# Fitting a minibinder to the edge of a β-sheet

The edge of a β-sheet poses an awkward chemical problem. Its backbone offers hydrogen bonds, but water satisfies them already, so a partner must replace them accurately while fitting its side chains to everything nearby. Our target, a class II aldolase/adducin N-terminal domain-containing protein from Bacteria division TA06, presents such an edge among helices bearing both greasy and charged groups.

Here is the target: MTSEFPAHAAIHAVLKRAKPSLRAVLHTHPTHLIALTHLPAYADKPDVVLDRLLRLHPETRFHLPAGVGSIPYRIPGSLELGEATAQALEEFDIVLWKKHGVVAVAESLSRAFDRVEVLAKAAEIYLAVLAAGQDPTLIEGDQMALTREAYRRRARGEVTERTDSNR

And here is our 65-residue starting binder: GKIKLDDEDSVVSEEADNLEEAKEIKENKKEVLKERDVPAVLEIYLDEEYMAVFLYNNEEFEDEL

Every structure and outcome here is computed rather than measured. We build each design on the best so far, the incumbent, and judge it against that incumbent. Mutations are always in the binder.

At the start, the binder's first strand pairs with the target's edge, binder Val11 with target His27 and binder Ser13 with target Val25. The binder's first helix covers target Leu109 and Phe113, and its second strand faces the target's N-terminal region.

## The first helix and the approach to the strand

We begin with S10D+N28L+E35Y, which, from what the model says, likely diminishes binding. In the incumbent, loop residue Ser10 hydrogen-bonds to target Thr28, while on the helix Asn28 rests against target Arg167 and Glu35 has no regular partner. The variant cannot be placed reliably. A new charge beside target Thr28 could be costly, but any of the three mutations may be responsible.

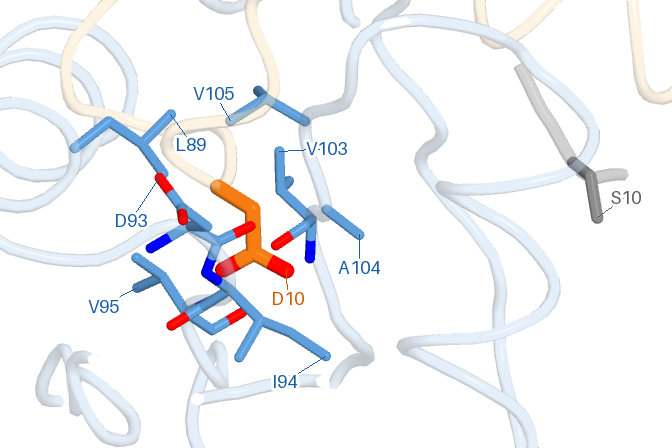
S10D is laid onto the earlier pose with target Leu89, Asp93, Ile94 and Val103 among the residues drawn, the old side chain gray, the new one orange and the target's residues blue. Throughout, dashed lines are the polar contacts of just the one model drawn; some don't hold up in repeat predictions, and the text doesn't count them.

The V11N+N28S+R36Y variant shows poorer predicted binding. Binder Val11 ordinarily sits against target Thr2 and His8, and Arg36, on the helix, lies on target Phe113 while forming salt bridges to Asp114 and Glu117. No dependable complex emerges afterward. Making the strand more polar and removing that positive charge are both plausible costs.

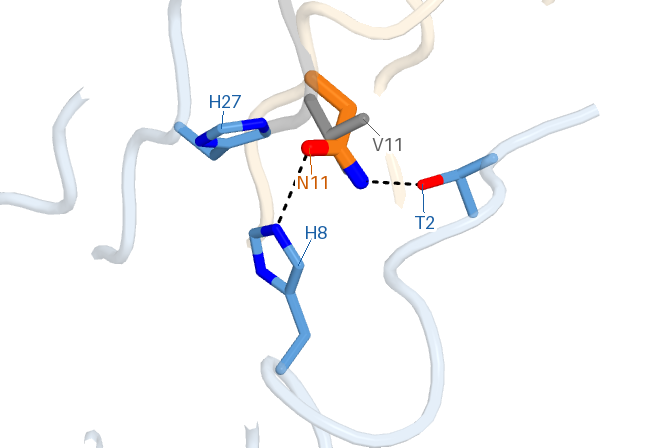
V11N is shown with target Thr2, His8 and His27.

With V32L, the modelled complex is likely looser than with the incumbent. Val32, on the binder's helix, touches target Leu109, and with leucine the binder's position becomes uncertain. Both side chains are hydrophobic, so I suspect size or shape.

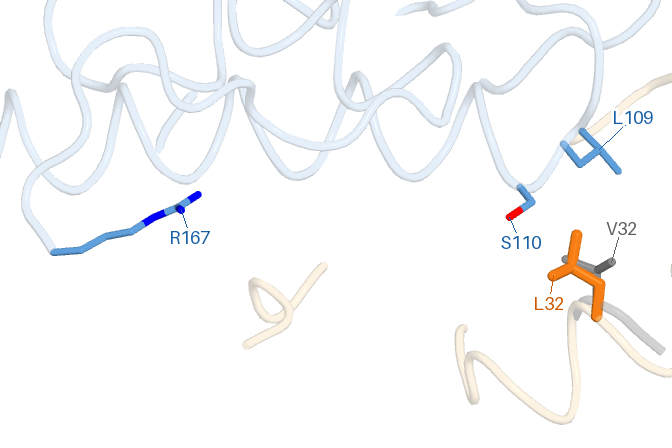
V32L is shown with target Leu109, Ser110 and Arg167.

If we introduce D17I+L33S+R36V, the binder is expected to bind less strongly. Its loop residue Asp17 only grazes target Arg23, but Leu33 covers target Leu109 and Phe113, beside the salt bridges of binder Arg36. Serine offers little hydrophobic surface and valine no charge, which may be why no clear arrangement appears.

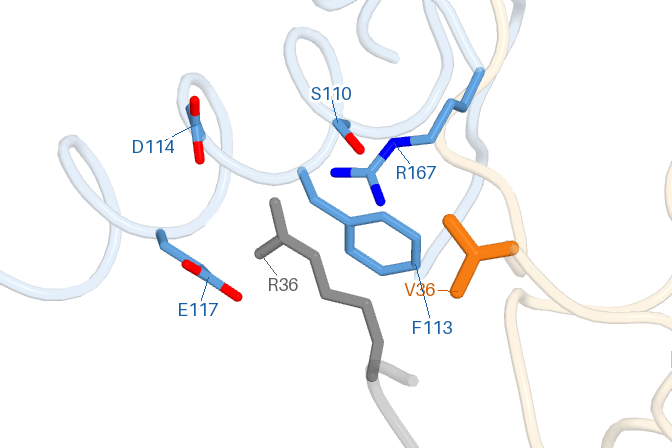
R36V is laid onto the earlier pose, with target Ser110, Phe113, Asp114 and Glu117.

According to the model, D7E+D9S+E48L likely weakens binding. All three lie in binder loops, and only Asp9 brushes the target, at His29. The variant has no trustworthy placement, and those sparse contacts don't explain why.

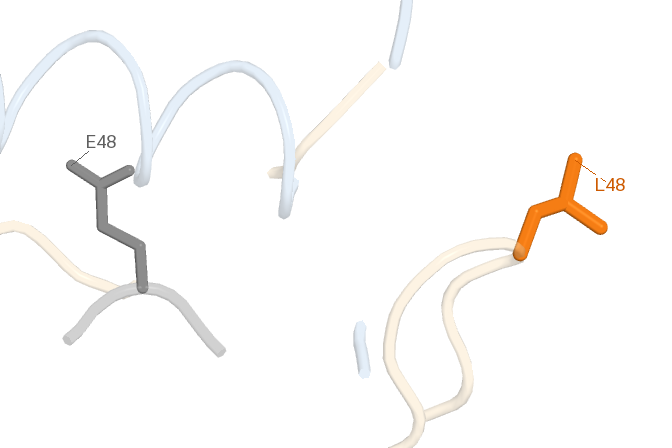
E48L is laid onto the earlier pose, with no target residue close enough to draw.

## Along the paired strand

The S10T variant shows better predicted binding and becomes the incumbent. Like serine, threonine touches and hydrogen-bonds to target Thr28. It keeps the hydroxyl and adds a methyl branch, which may fill space or favor an extended backbone leading into the strand.

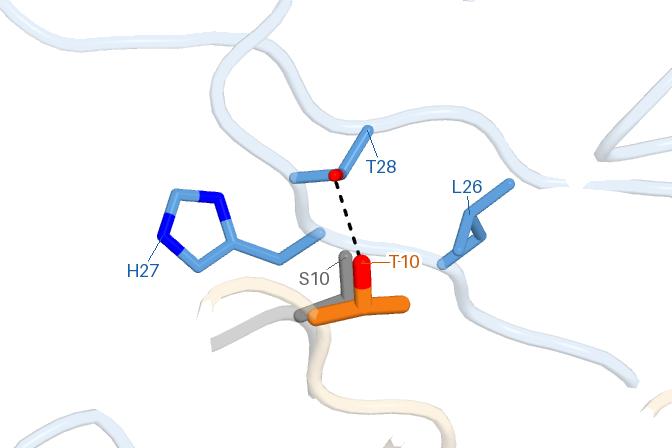
S10T is shown with target Leu26, His27 and Thr28.

With V12D+E15K+Y50L, the complex is predicted to be far looser. In the incumbent, Val12 nestles against target Leu26 and Leu109, Glu15 forms a salt bridge with target Lys16, and third-strand Tyr50 meets target Met1 and Phe5. The variant finds no convincing fit. In the old arrangement it would press a carboxylate against leucines and set lysine beside lysine, and either could hurt.

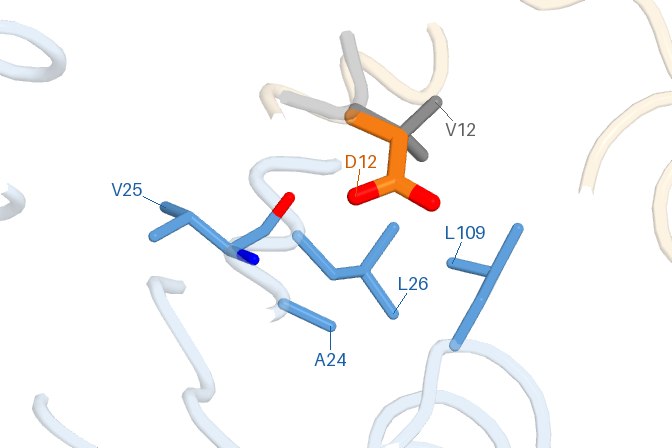
V12D is laid onto the earlier pose, with target Ala24, Val25, Leu26 and Leu109.

Make V11I, and the binder is expected to bind about as strongly. Isoleucine preserves the backbone pairing and extends the packing from target Thr2 and His8 to Glu4 and His27, while binder Asp9 gains a backbone hydrogen bond to target Thr28. The extra contact brings no clear benefit, so valine stays.

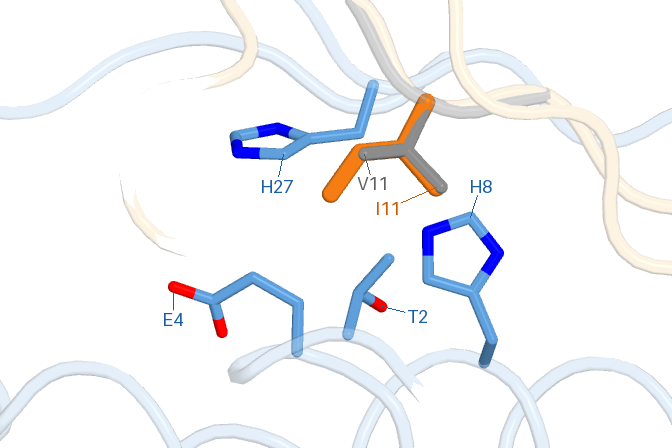
V11I is shown with target Thr2, Glu4, His8 and His27.

From what the model says, E14F likely enhances binding, and we carry it forward. At this strand position glutamate lies against target Arg23, whereas phenylalanine reaches Ala24 too. Arginine has a hydrocarbon stem and a flat charged head, both plausible partners for a ring. Elsewhere, binder Thr10 and Val12 gain contact with target Phe113 as binder Val32 loses it, and binder Val41 leaves target Thr2.

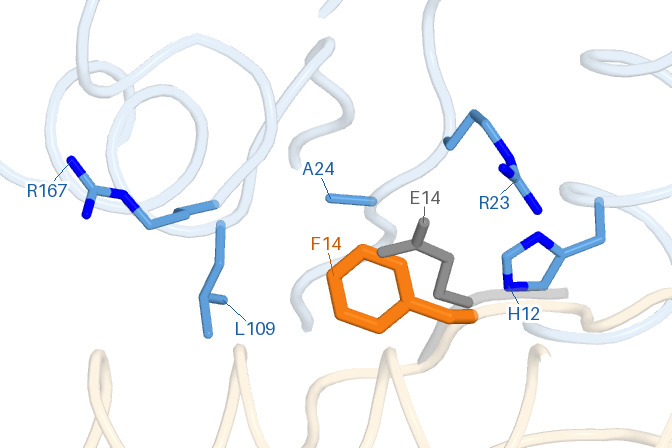
E14F is shown with target His12, Arg23, Ala24, Leu109 and Arg167.

The D9I variant shows poorer computed binding. This binder loop position keeps its backbone hydrogen bond to target His29 but loses the one to Thr28, and binder Glu43 stops packing against target Met1 and Thr2. Perhaps aspartate permits a turn that branched isoleucine resists.

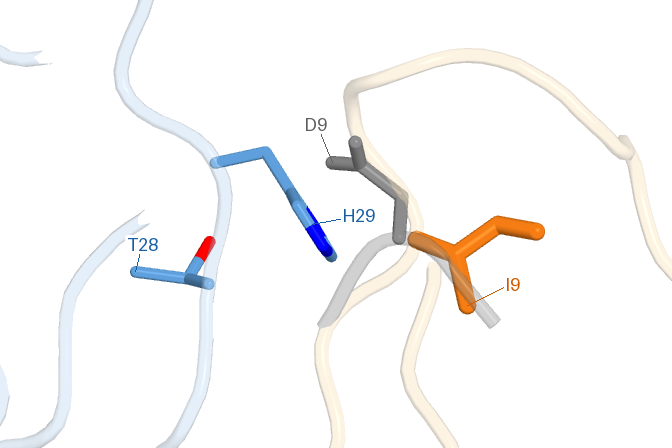
D9I is shown with target Thr28 and His29.

## Around the target's N-terminal helix

The complex bearing S13G+I25M+E43D is predicted to be far looser, with no settled geometry. Binder Ser13 hydrogen-bonds to target His8 and His12, helix residue Ile25 skims target Arg23, and second-strand Glu43 reaches the backbone of target Thr2. Glycine removes a hydroxyl and makes a strand more flexible, while aspartate shortens the reach, but we cannot divide the blame.

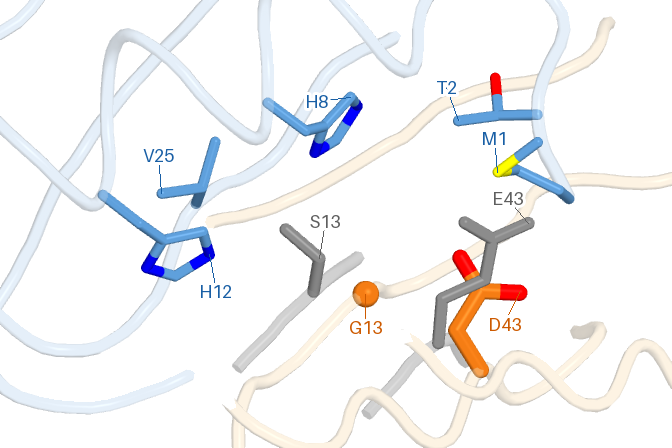
S13G+E43D is laid onto the earlier pose, with target Met1, Thr2, His8, His12 and Val25.

If we make Y45G, the binder is expected to bind far less strongly. Tyr45, on its second strand, spreads across target Phe5, His8 and His12. Without that side chain the model cannot seat the binder with confidence, which suggests that the ring is an anchor.

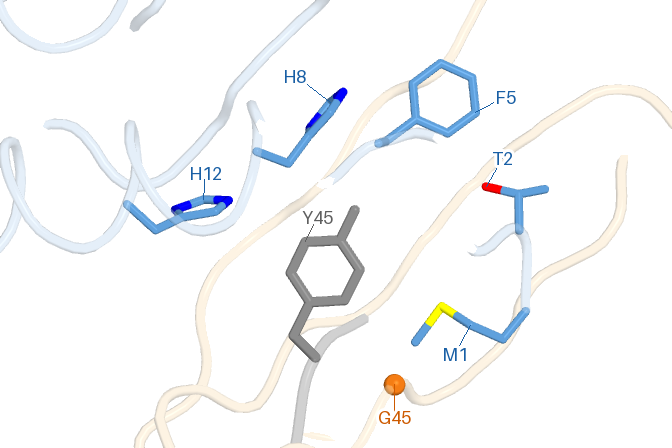
Y45G is shown with target Met1, Thr2, Phe5, His8 and His12.

## The binder's N-terminal loop

The model says K4E+L5I+D6F likely enhances binding, so all three join the incumbent. None of these positions previously held a steady contact. Now binder Glu4 pairs its backbone with target Thr31, and Ile5 makes a backbone hydrogen bond to target Thr28 while touching Glu117 and Ala120. Binder Phe6 settles among target Thr28, Phe113, Val116 and Glu117.

Nearby, binder Asp7 gains a hydrogen bond to target His29 as binder Asp9 loses its own, and binder Thr10 leaves target Phe113. Trading a carboxylate for a ring seems well suited to this partly greasy, partly acidic surface, but the credit belongs to the group.

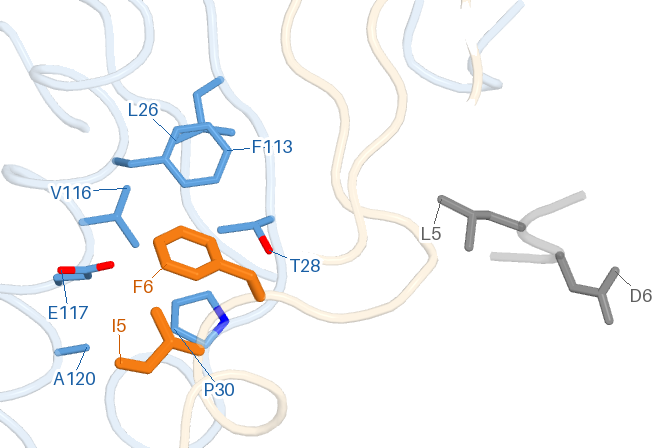
L5I+D6F is shown with the old binder laid onto the new pose, near target Thr28, Phe113, Val116, Glu117 and Ala120.

## The flanks of the sheet

The V12I+Y45F+N57K variant shows essentially unchanged predicted binding, and the incumbent stays. Binder Ile12 retains target Leu109 but loses Leu26 and Phe113. Binder Phe45 keeps tyrosine's partners and adds target Ala9, while loop position 57 remains unengaged. The tyrosine hydroxyl looks dispensable, although gains and losses could be cancelling.

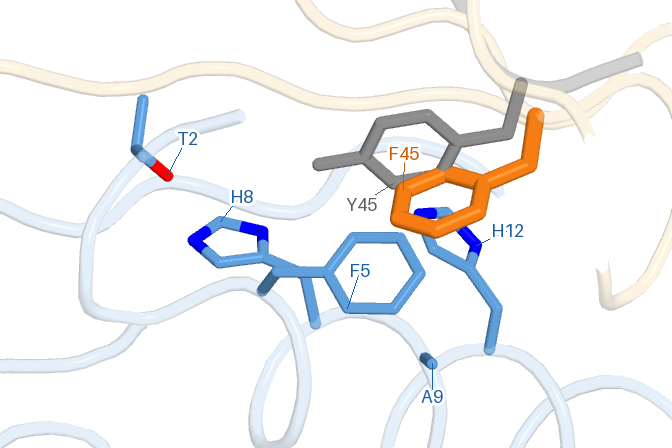
Y45F is shown with target Thr2, Phe5, His8, Ala9 and His12.

With E43K, the modelled complex is likely looser. Binder Glu43 lies against target Met1 and Thr2 and hydrogen-bonds to the latter's backbone. Lysine sustains none of this, and binder Val11 also loses target Thr2. The site probably prefers a hydrogen-bond acceptor, which lysine's side chain cannot supply.

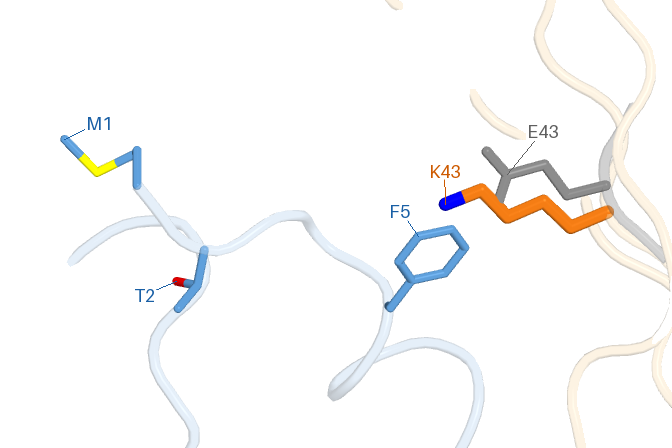
E43K is shown with target Met1, Thr2 and Phe5.

Put V32L into the present incumbent, and it is expected to bind less strongly. This time the binder stays docked, with leucine touching target Leu109 just as valine does. The contacts don't explain the loss, but valine is now preferred in two backgrounds.

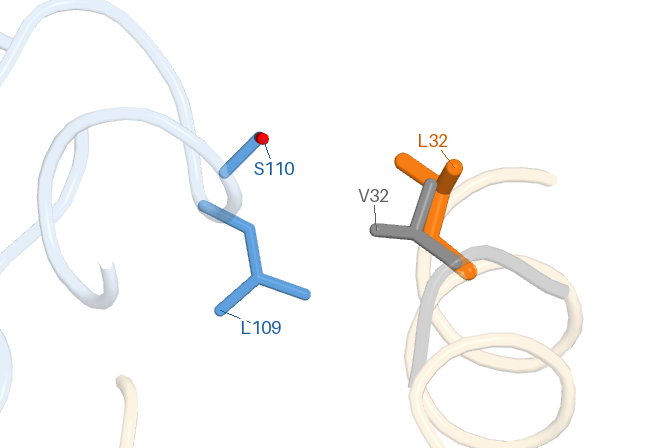
V32L is shown with target Leu109 and Ser110.

By the model's account, V12I+Y45F+Y50I likely diminishes binding. Binder Ile12 and Phe45 keep their predecessors' partners, and Ile50 touches target Phe5, where the incumbent's Tyr50 has no lasting contact. However, binder Ser13 loses its backbone hydrogen bond to target His12, and binder Glu43 leaves target Met1. Since V12I+Y45F is tolerated alongside N57K, suspicion falls on Y50I, without proof.

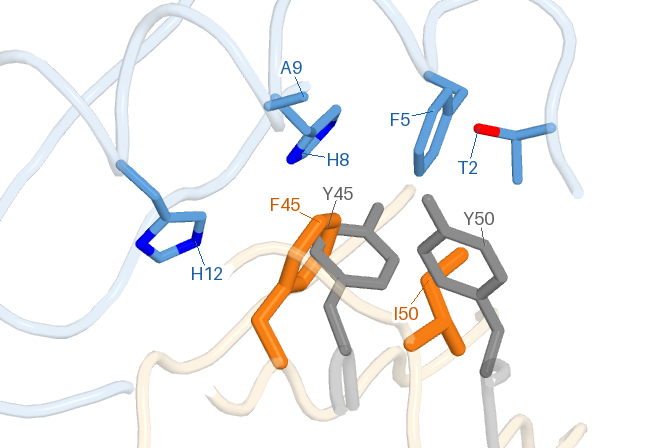
Y45F+Y50I is shown with target Thr2, Phe5, His8, Ala9 and His12.

The Y50K variant shows poorer predicted binding. Neither side chain consistently meets the target here, so the contacts offer no explanation. Tyrosine may help shape the binder's own sheet in a way that neither lysine nor isoleucine does.

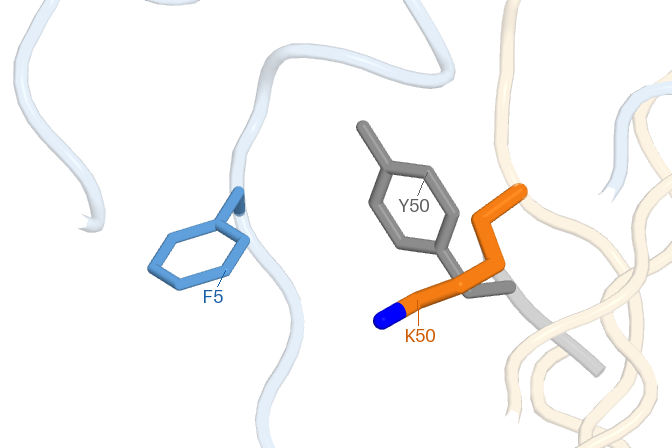
Y50K is shown with target Phe5.

The complex bearing F6K+E21K+E43I is predicted to be far looser than the incumbent's. Binder Lys6 keeps none of phenylalanine's packing, and its neighbors lose the backbone pairing with target Thr31 and the hydrogen bond to Thr28. On the helix, Lys21 forfeits a salt bridge to target Arg23, though binder Asp17 picks one up. Binder Ile43 touches target Phe5 in place of Met1 and Thr2. Three regions are disturbed together, and each may contribute.

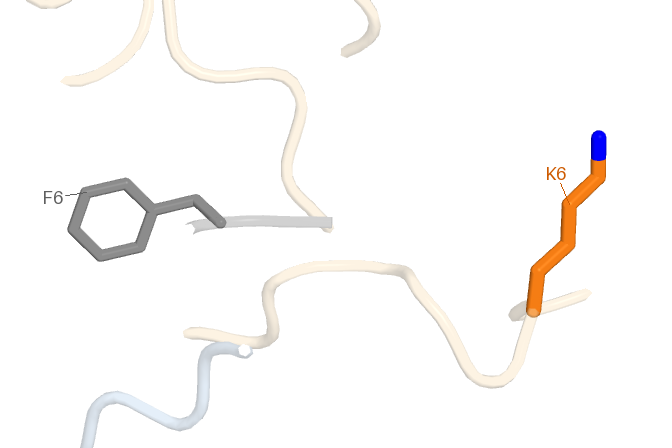
F6K is shown with the old binder laid onto the new pose and no target residue close enough to draw.

## The whole interface

The best design carries K4E+L5I+D6F+S10T+E14F. Its interface is confidently modelled, and it is predicted to bind far better than the start.

Its sequence is: GKIEIFDEDTVVSFEADNLEEAKEIKENKKEVLKERDVPAVLEIYLDEEYMAVFLYNNEEFEDEL

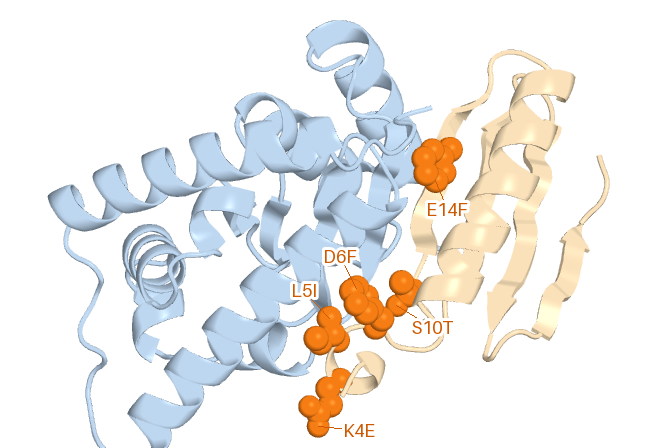
The final complex has the target in pale blue, the binder in pale orange and the side chains that differ from the start as orange spheres.

So what does this target want? The predictions favor a binder strand paired with target Val25 and His27, with threonine leading in at 10, branched hydrophobic residues at 11 and 12, serine at 13 facing the target's histidines, and phenylalanine at 14 against target Arg23.

On one flank, they favor binder Val32 and Leu33 over the target's Leu109 and Phe113 patch, with binder Arg36 reaching the neighboring acids and the loop of Glu4, Ile5 and Phe6 extending the interface. Apart from Val32, that evidence comes from grouped mutations. On the other flank, they favor an aromatic ring at binder position 45 and glutamate at 43, with Tyr50 retained.

They disfavor leucine at 32, isoleucine at 9, glycine at 45 and lysine at 43 or 50. Less directly, they also warn against putting charge at binder positions 6 and 12, where the target offers hydrophobic surface to cover.